Interviewer: The target is a DUF3813 domain-containing protein from Bacillaceae.

Target sequence: MANNFMQQARNAMNRLTNMTNGGQNVSEQEKQAARNAIQSAYTSASPEEQEQLQQLEEQLNRHNQMQ

Starting antibody Fv: VH: QVQLQESGPGLVKPSETLSLTCTVSGGPVLGVSVLLGWIRQPPGKGLEWIGSILGYSLIYYNPSLKSRVTISVDTSKNQFSLKMNSMTAADTAVYYCARWDGRLFPGVSIREATAFEYWGQGTLVTVSS VL: QSALTQPPSVSGAPGQRVAISCTGSSAYIGADTSVHWYQQLPRTAPKLLIYGRSNRPSGVPDRFSGSQSGTSASLVITGLQPEDEADYFCQSTDSSISVWVFGTGTKVTVL

The two are predicted to dock like this:
């Protein structure tokens, strides 16, 4: 079955990127939503999806460092 | 090199609460592919899983212990902790903390990699008056 | 009863082959689960020996091998050496990844 949580994780990361491009500070609420989406996708992910989620997690961590 | 170290009292009185802390070095306590666990071993007996933290917020407990166990994380100290209420002599055991990081095991799904790679040395907790 | 059952002991002479079984219900050993194995030397913490049914972590000799079929898993030690005398535990997690269980343990004796 397709992992619908993968799309939710990508959407959450897109929201964070859009906030940064719009000159906004990324809130802890939005960062937590992204972590939750990544976690939800990971527990049922294939190995390829797990790698993609780890890359998204790295992107999220860079937002934390920028804050 | 990831290392884990348990700390806490070695002696607990009956009915009191055990508090143990595991300090992790060489890797984070939270991450989407990080599994943390508490496992105990009564003297001369087998291993018993107490509870696990998977990822950022998924916490699971052994159903037989769930009513008196709490596991928590302190990211500022890179530690995770075990609290167990209402201790009895049957809870005398060596207590281990343990960790797995899926980043070190590419190509293996989480369903196939629910193991513990690094363990602390263990701490003996004796329940006695 | 324990969810994962192992023989209490097995023995062999140096150089021989020994096998340790781990059996359980399909909730813990089946298509959606994987059995892992640990070696525990006296007065030490368990050491991961096999993960994901048959994978060896770096540093584990290839004389240790694991397999899983049906509701059973097996750890095989070939070329048995005196330092292999230890307790061995299997471990699994249910298919919902919510409960971890260890096997009853097997003491390996080298004669």
């Amino acid at each position: 079955m397709a992992n619908n949580f993968m799309q939710q994780a990508r959407n959450a990361m897109n929201r964070l990127t859009n906030m940064t491009n719009g000159g906004q500070n990324v809130s802890e609420q939005e960062k937590q939503a992204a972590r939750n989406a990544i976690q939800s996708a990971y527990t049922s992910a294939s190995p390829e999806e797990q790698e993609q989620l780890q890359q998204l997690e790295e992107q999220l961590n860079r937002h934390n460092q920028m804050q | 090199q990831v290392q884990l170290q348990e700390s806490g009292p070695g002696l607990v009185k009956p009915s009191e609460t055990l508090s143990l802390t595991c300090t992790v070095s060489g890797g984070p306590v939270l991450g989407v592919s990080v599994l943390l666990g508490w496992i105990r071993q009564p003297p001369g007996k087998g291993l018993e899983w107490i509870g696990s933290i998977l990822g950022y917020s998924l916490i699971y407990y052994n159903p037989s212990l769930k009513s008196r166990v709490t596991i928590s994380v302190d990211t500022s100290k890179n530690q995770f902790s075990l609290k167990m209420n209402s201790m009895t002599a049957a809870d005398t055991a060596v207590y281990y903390c343990a960790r797995w990081d899926g980043r070190l095991f590419p190509g293996v799904s989480i369903r196939e990699a629910t193991a513990f790679e690094y363990w602390g040395q263990g701490t003996l907790v004796t329940v006695s008056s | 009863q324990s969810a994962l059952t192992q023989p209490p002991s097995v023995s062999g002479a140096p150089g021989q082959r020994v096998a340790i079984s781990c059996t359980g219900s399909s909730a813990y050993i089946g298509a959606d689960t994987s059995v892992h194995w640990y070696q525990q030397l006296p007065r030490t913490a368990p050491k991961l020996l096999i993960y994901g049914r048959s994978n060896r972590p770096s540093g584990v000799p290839d004389r240790f091998s694991g397999s899983q079929s049906g509701t059973s898993a097996s750890l095989v030690i070939t070329g048995l050496q005196p330092e292999d005398e230890a307790d061995y535990f299997c471990q699994s997690t249910d298919s919902s990844i919510s409960v971890w269980v260890f096997g009853t343990g097997t003491k390996v004796t080298v004669l």

Designer: All structures and outcomes here are model predictions, untested by experiment.

Interviewer: Numbering sequentially along each chain, heavy-chain Ser33 in CDR-H1 rests against target Tyr42. Does the Ser33Glu variant gain or lose affinity?

Designer: It is predicted to lose a great deal, and no reliable binding pose emerges. A longer, charged side chain probably fits poorly beside that ring.

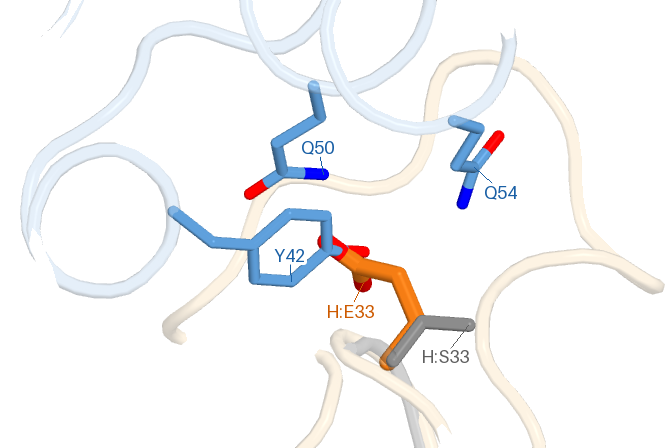
Heavy-chain Ser33Glu overlaid on the earlier pose near target Tyr42, Gln50 and Gln54, with the old side chain gray, the new one orange and target residues blue. These views use one predicted model apiece and draw its polar contacts as dashes; the text counts only contacts that most of the models share.

Interviewer: Heavy-chain Arg103 in CDR-H3 forms salt bridges with target Glu57 and Glu58, and lies along Gln54, hydrogen-bonding to its backbone. What would you expect Arg103Asn to do to binding?

Designer: Probably weaken it sharply. The model cannot place the variant with confidence. Asparagine presumably lacks the reach and charge to engage those glutamates.

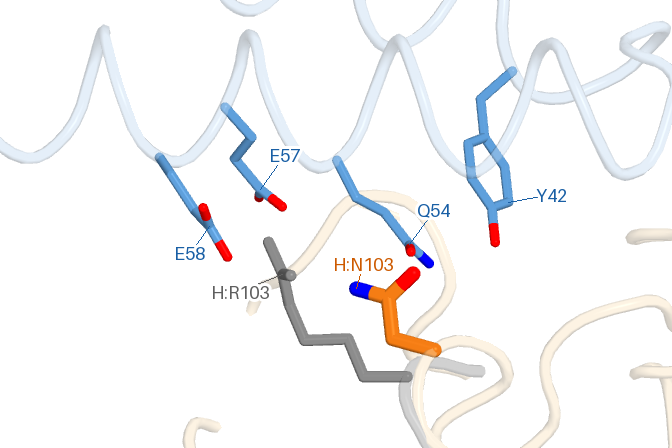
Heavy-chain Arg103Asn overlaid on the earlier pose near target Tyr42, Gln54, Glu57 and Glu58.

Interviewer: Heavy-chain Gly31 grazes target Glu57, Leu58 packs against Gln39, and Gly107 brushes Pro47. Is Gly31Leu with Leu58Ile and Gly107Ala an upgrade over the reference, our best design so far?

Designer: No, it's a predicted sideways move. Leu31 packs against Glu57, Ile58 keeps Gln39, and Ala107 has no lasting contact. Heavy-chain Tyr56 adds packing with target Ile38 and Gln39, while heavy-chain Ser109 leaves Pro47. Gains and losses may cancel, and the starting design stays the reference.

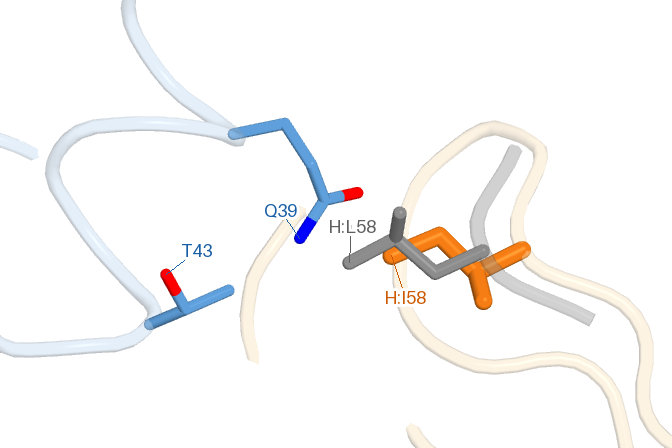
Heavy-chain Leu58Ile with target Gln39 and Thr43.

Interviewer: Heavy-chain Tyr56 in CDR-H2 packs against target Arg35 and Glu57, and hydrogen-bonds to Glu57 and, through its backbone, Gln39. Does Tyr56Glu gain or lose affinity?

Designer: It loses heavily in the prediction, leaving no trustworthy pose. Glutamate gives up the ring and probably repels Glu57.

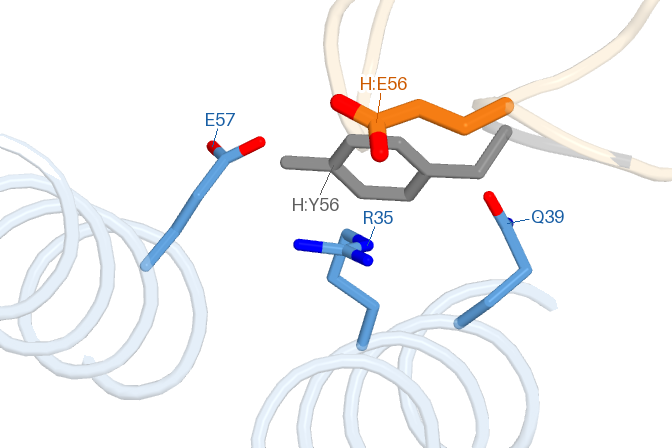
Heavy-chain Tyr56Glu overlaid on the earlier pose near target Arg35, Gln39 and Glu57.

Interviewer: Heavy-chain Leu58 and Ser109 sit against target Gln39 and Pro47 respectively, and light-chain Ile97 skims Thr43. What should Leu58Gln, Ser109Pro and Ile97Leu together do to binding?

Designer: Probably nothing. Gln58 and Leu97 make no persistent contact, and Pro109 only brushes target Gln50, which suggests the old contacts are dispensable. The reference stands.

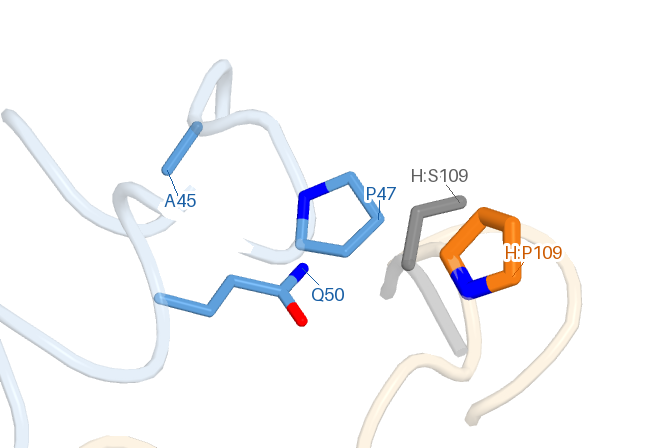
Heavy-chain Ser109Pro with target Ala45, Pro47 and Gln50.

Interviewer: Is light-chain Ile97His, at that CDR-L3 position skimming target Thr43, an upgrade?

Designer: No, it's a predicted downgrade, with an uncertain pose. So faint a contact hardly explains it, though a polar ring may suit the site less than an aliphatic side chain.

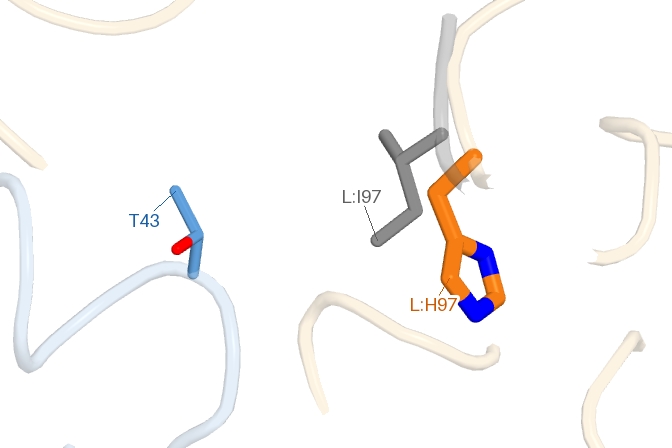
Light-chain Ile97His with target Thr43.

Interviewer: Heavy-chain Val32 in CDR-H1 nestles among target Ile38, Gln39, Tyr42 and Glu57, its backbone hydrogen-bonded to Glu57. Does Val32Ile gain or lose affinity?

Designer: It gains predicted affinity and becomes the reference. Isoleucine keeps those contacts and also reaches target Gln54. Its extra carbon likely fills the space between the helices more fully.

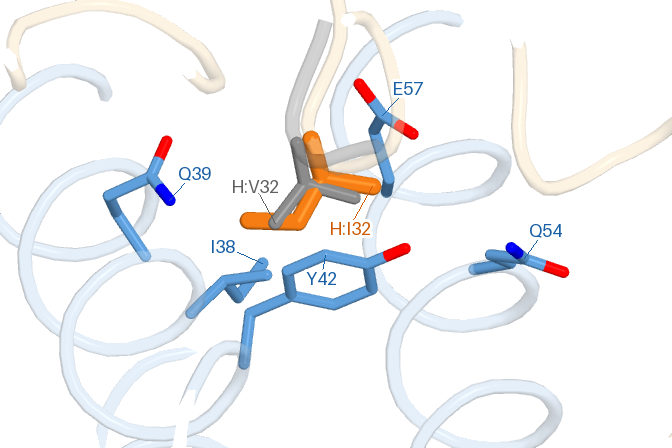
Heavy-chain Val32Ile with target Ile38, Gln39, Tyr42, Gln54 and Glu57.

Interviewer: Heavy-chain Val108 in CDR-H3 makes a backbone hydrogen bond to target Gln50. What would you expect from Val108Gln?

Designer: Probably much weaker binding, as the model finds no convincing pose. Glutamine could make the same backbone bond, so valine's branched side chain may be shaping the loop.

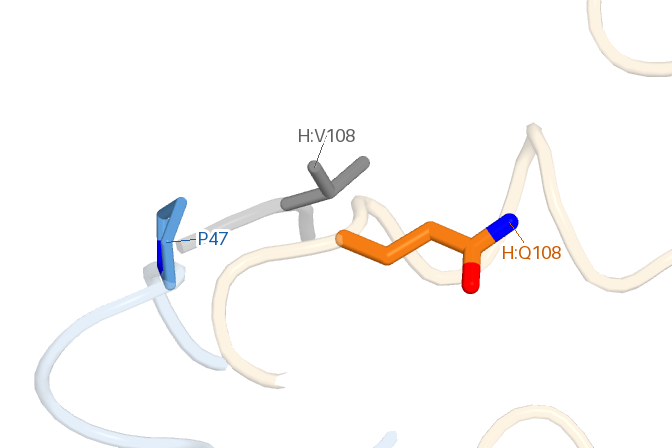
Heavy-chain Val108Gln with target Pro47.

Interviewer: Heavy-chain Trp100, also in CDR-H3, has no consistent contact with the target. Is Trp100Gly an upgrade?

Designer: No, it's a large predicted downgrade, without a dependable pose. Target contacts can't account for that. The ring may support the loop from within, whereas glycine would leave a cavity and add flexibility.

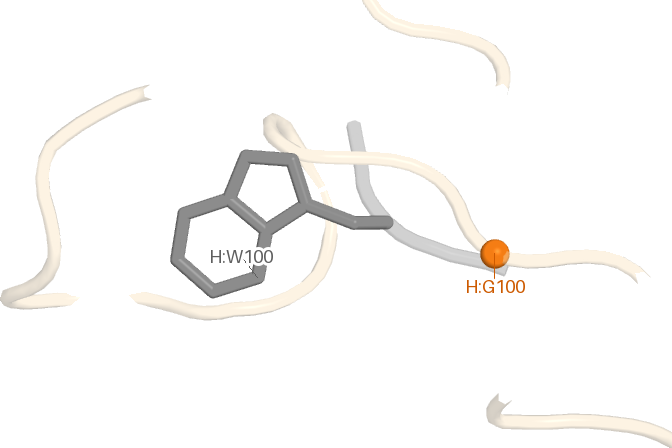
Heavy-chain Trp100Gly, with no target residue near enough to draw.

Interviewer: Heavy-chain Leu30 has no regular target contact, Gly31 grazes target Glu57, and Arg111 brushes Thr43 and Ser44. With Leu30Phe, Gly31Arg and Arg111Lys, does affinity rise or fall?

Designer: It is predicted to rise, and all three join Ile32 in the reference. Phe30 packs against target Arg35 and Arg31 against Glu57, while Lys111 makes no stable contact. Heavy-chain Tyr56 picks up target Ile38, and heavy-chain Ser57 gains a backbone hydrogen bond to Gln39, though heavy-chain Ser33 eases off Tyr42. Broader coverage by CDR-H1 may help, but this trial can't apportion credit.

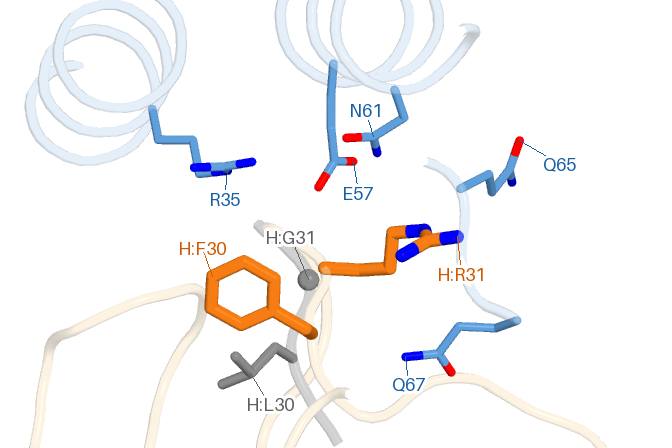
Heavy-chain Gly31Arg and Leu30Phe with target Arg35, Glu57, Asn61, Gln65 and Gln67.

Interviewer: Heavy-chain Arg31 now lies against target Glu57. What would the single substitution Arg31Gly do to binding?

Designer: Probably weaken it, so arginine stays. Glycine only grazes Glu57, and this reversal indicates that arginine itself contributes. Leucine packed here too without a net gain, albeit alongside other substitutions, so positive charge may matter, although no salt bridge is modelled.

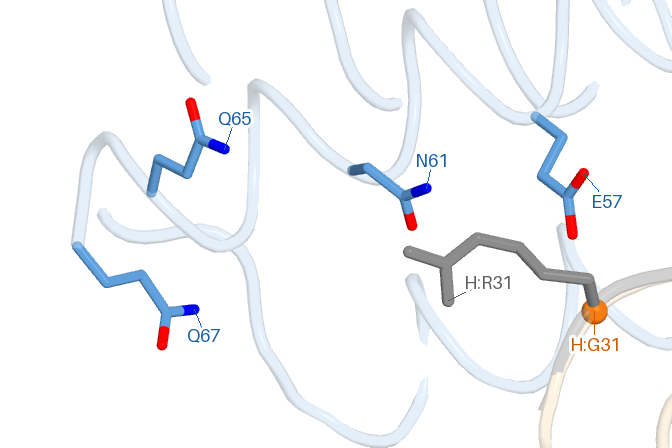
Heavy-chain Arg31Gly with target Glu57, Asn61, Gln65 and Gln67.

Interviewer: Heavy-chain Phe30 rests on target Arg35, and Ser33 skims Tyr42 and Gln54. Heavy-chain Tyr56 packs against Arg35, Ile38 and Glu57, with hydrogen bonds to Gln39 and Glu57. Is Phe30Arg with Ser33Gly and Tyr56Phe an upgrade?

Designer: No, it's a steep predicted downgrade, and the pose is unreliable. Arg30 could repel target Arg35, Gly33 could loosen the loop, and Phe56 lacks the hydroxyl for bonding to Glu57. Any of these might be responsible.

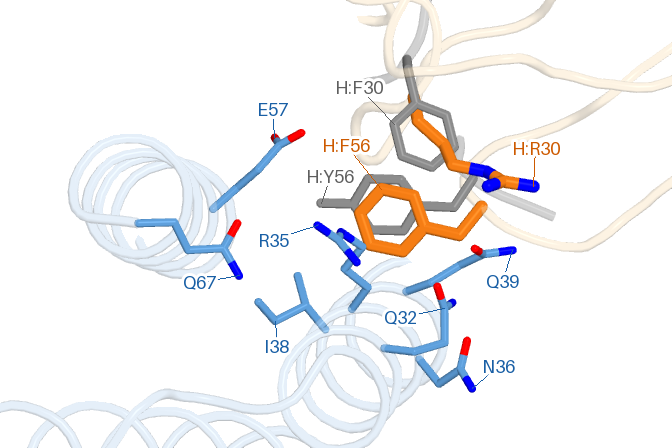
Heavy-chain Tyr56Phe and Phe30Arg with target residues including Arg35, Ile38, Gln39 and Glu57.

Interviewer: Heavy-chain Arg31 meets target Glu57, Ser33 lightly touches Tyr42 and Gln54, and Leu54 brushes Gln39 and Thr43. Do Arg31Asp, Ser33Asp and Leu54Gly together gain or lose affinity?

Designer: They are predicted to lose a lot, with no credible pose. The aspartates bring negative charge toward Glu57, and glycine removes bulk from CDR-H2. Repulsion fits the earlier glutamate results, but no substitution is isolated here.

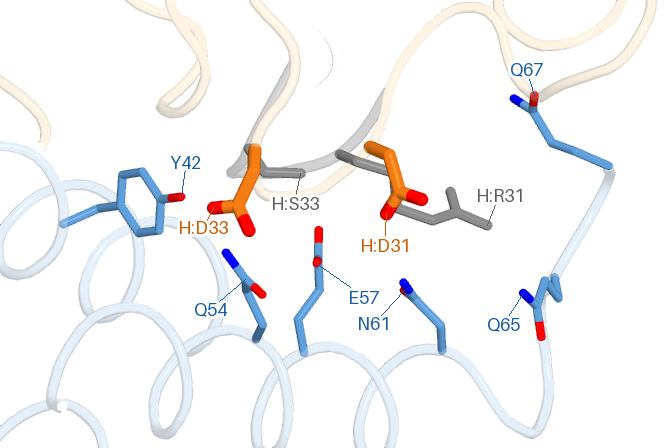
Heavy-chain Arg31Asp and Ser33Asp overlaid on the earlier pose near target residues including Tyr42, Gln54 and Glu57.

Interviewer: Heavy-chain Gly102 in CDR-H3 makes no sustained target contact. What would you expect Gly102Asn to do to binding?

Designer: Probably strengthen it, and this becomes the reference. Asn102 hydrogen-bonds to target Gln50, a natural pairing of amides. Heavy-chain Ser33 and Leu54 also settle against target Gln54 and Thr43 respectively, so the new bond may seat the neighboring loops more snugly.

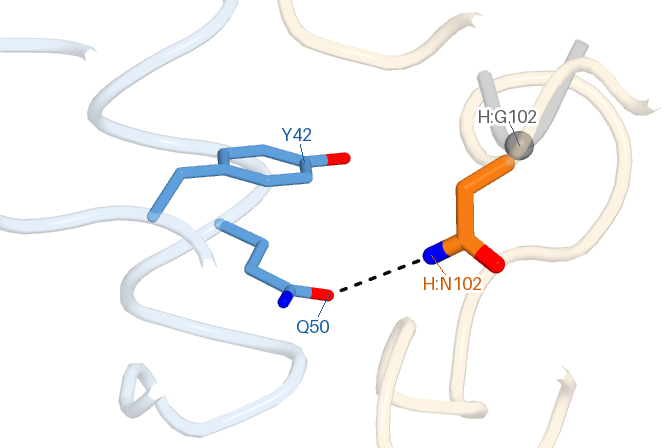
Heavy-chain Gly102Asn with target Tyr42 and Gln50.

Interviewer: Light-chain Ile97 still skims target Thr43. Is Ile97Leu alone an upgrade?

Designer: No, it's a sideways move in the model, so isoleucine stays. Leucine packs against Thr43, but swapping similar hydrophobic side chains at the rim apparently matters little.

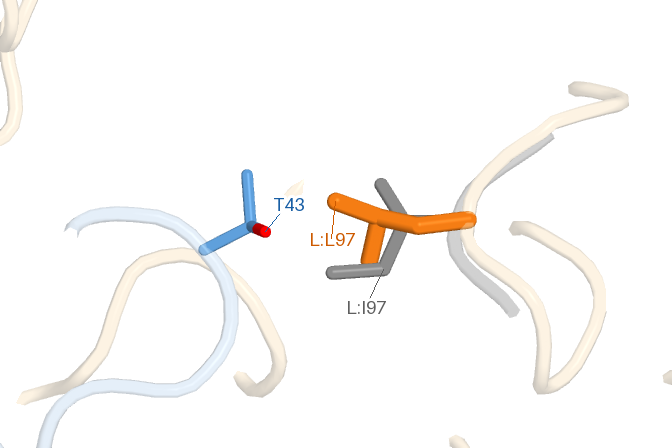
Light-chain Ile97Leu with target Thr43.

Interviewer: Which design is best overall?

Designer: The one carrying heavy-chain Leu30Phe, Gly31Arg, Val32Ile, Gly102Asn and Arg111Lys. It is predicted to bind far better than the start, with moderate confidence in its interface.

Final sequence: VH: QVQLQESGPGLVKPSETLSLTCTVSGGPVFRISVLLGWIRQPPGKGLEWIGSILGYSLIYYNPSLKSRVTISVDTSKNQFSLKMNSMTAADTAVYYCARWDNRLFPGVSIKEATAFEYWGQGTLVTVSS VL: QSALTQPPSVSGAPGQRVAISCTGSSAYIGADTSVHWYQQLPRTAPKLLIYGRSNRPSGVPDRFSGSQSGTSASLVITGLQPEDEADYFCQSTDSSISVWVFGTGTKVTVL

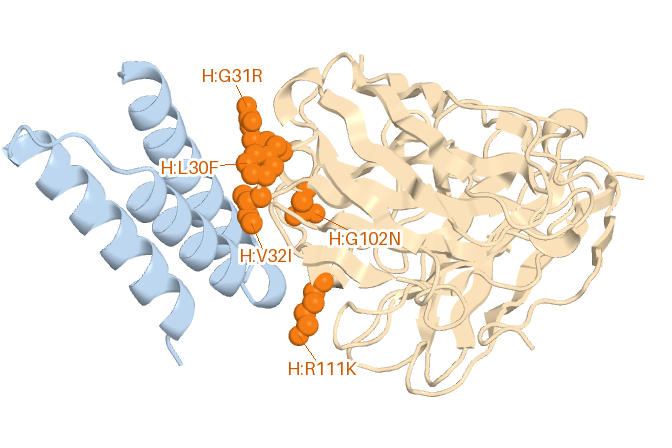
The final complex, target pale blue and binder pale orange, with side chains that differ from the start as orange spheres.

Interviewer: What does this target want from a binder?

Designer: The predictions favor heavy-chain loops covering its helical face. They favor hydrophobic Ile32 against target Ile38 and Tyr42, Tyr56 bonding to Gln39 and Glu57, and Asn102 offering an amide to Gln50. Arginines at heavy-chain 31 and 103 suit target Glu57 and Glu58. Heavy-chain Ile110 packs against Tyr42, Thr43 and Gln50, and Phe30 against Arg35, though neither is tested alone.

They also favor keeping heavy-chain Ser33, Trp100 and Val108, the latter two perhaps for loop shape. Heavy-chain 58 and 109 appear tolerant, and light-chain 97 accepts leucine better than histidine. Above all, they argue against acidic side chains near the target's glutamates, and against stripping bulk from a loop just because it doesn't touch the target.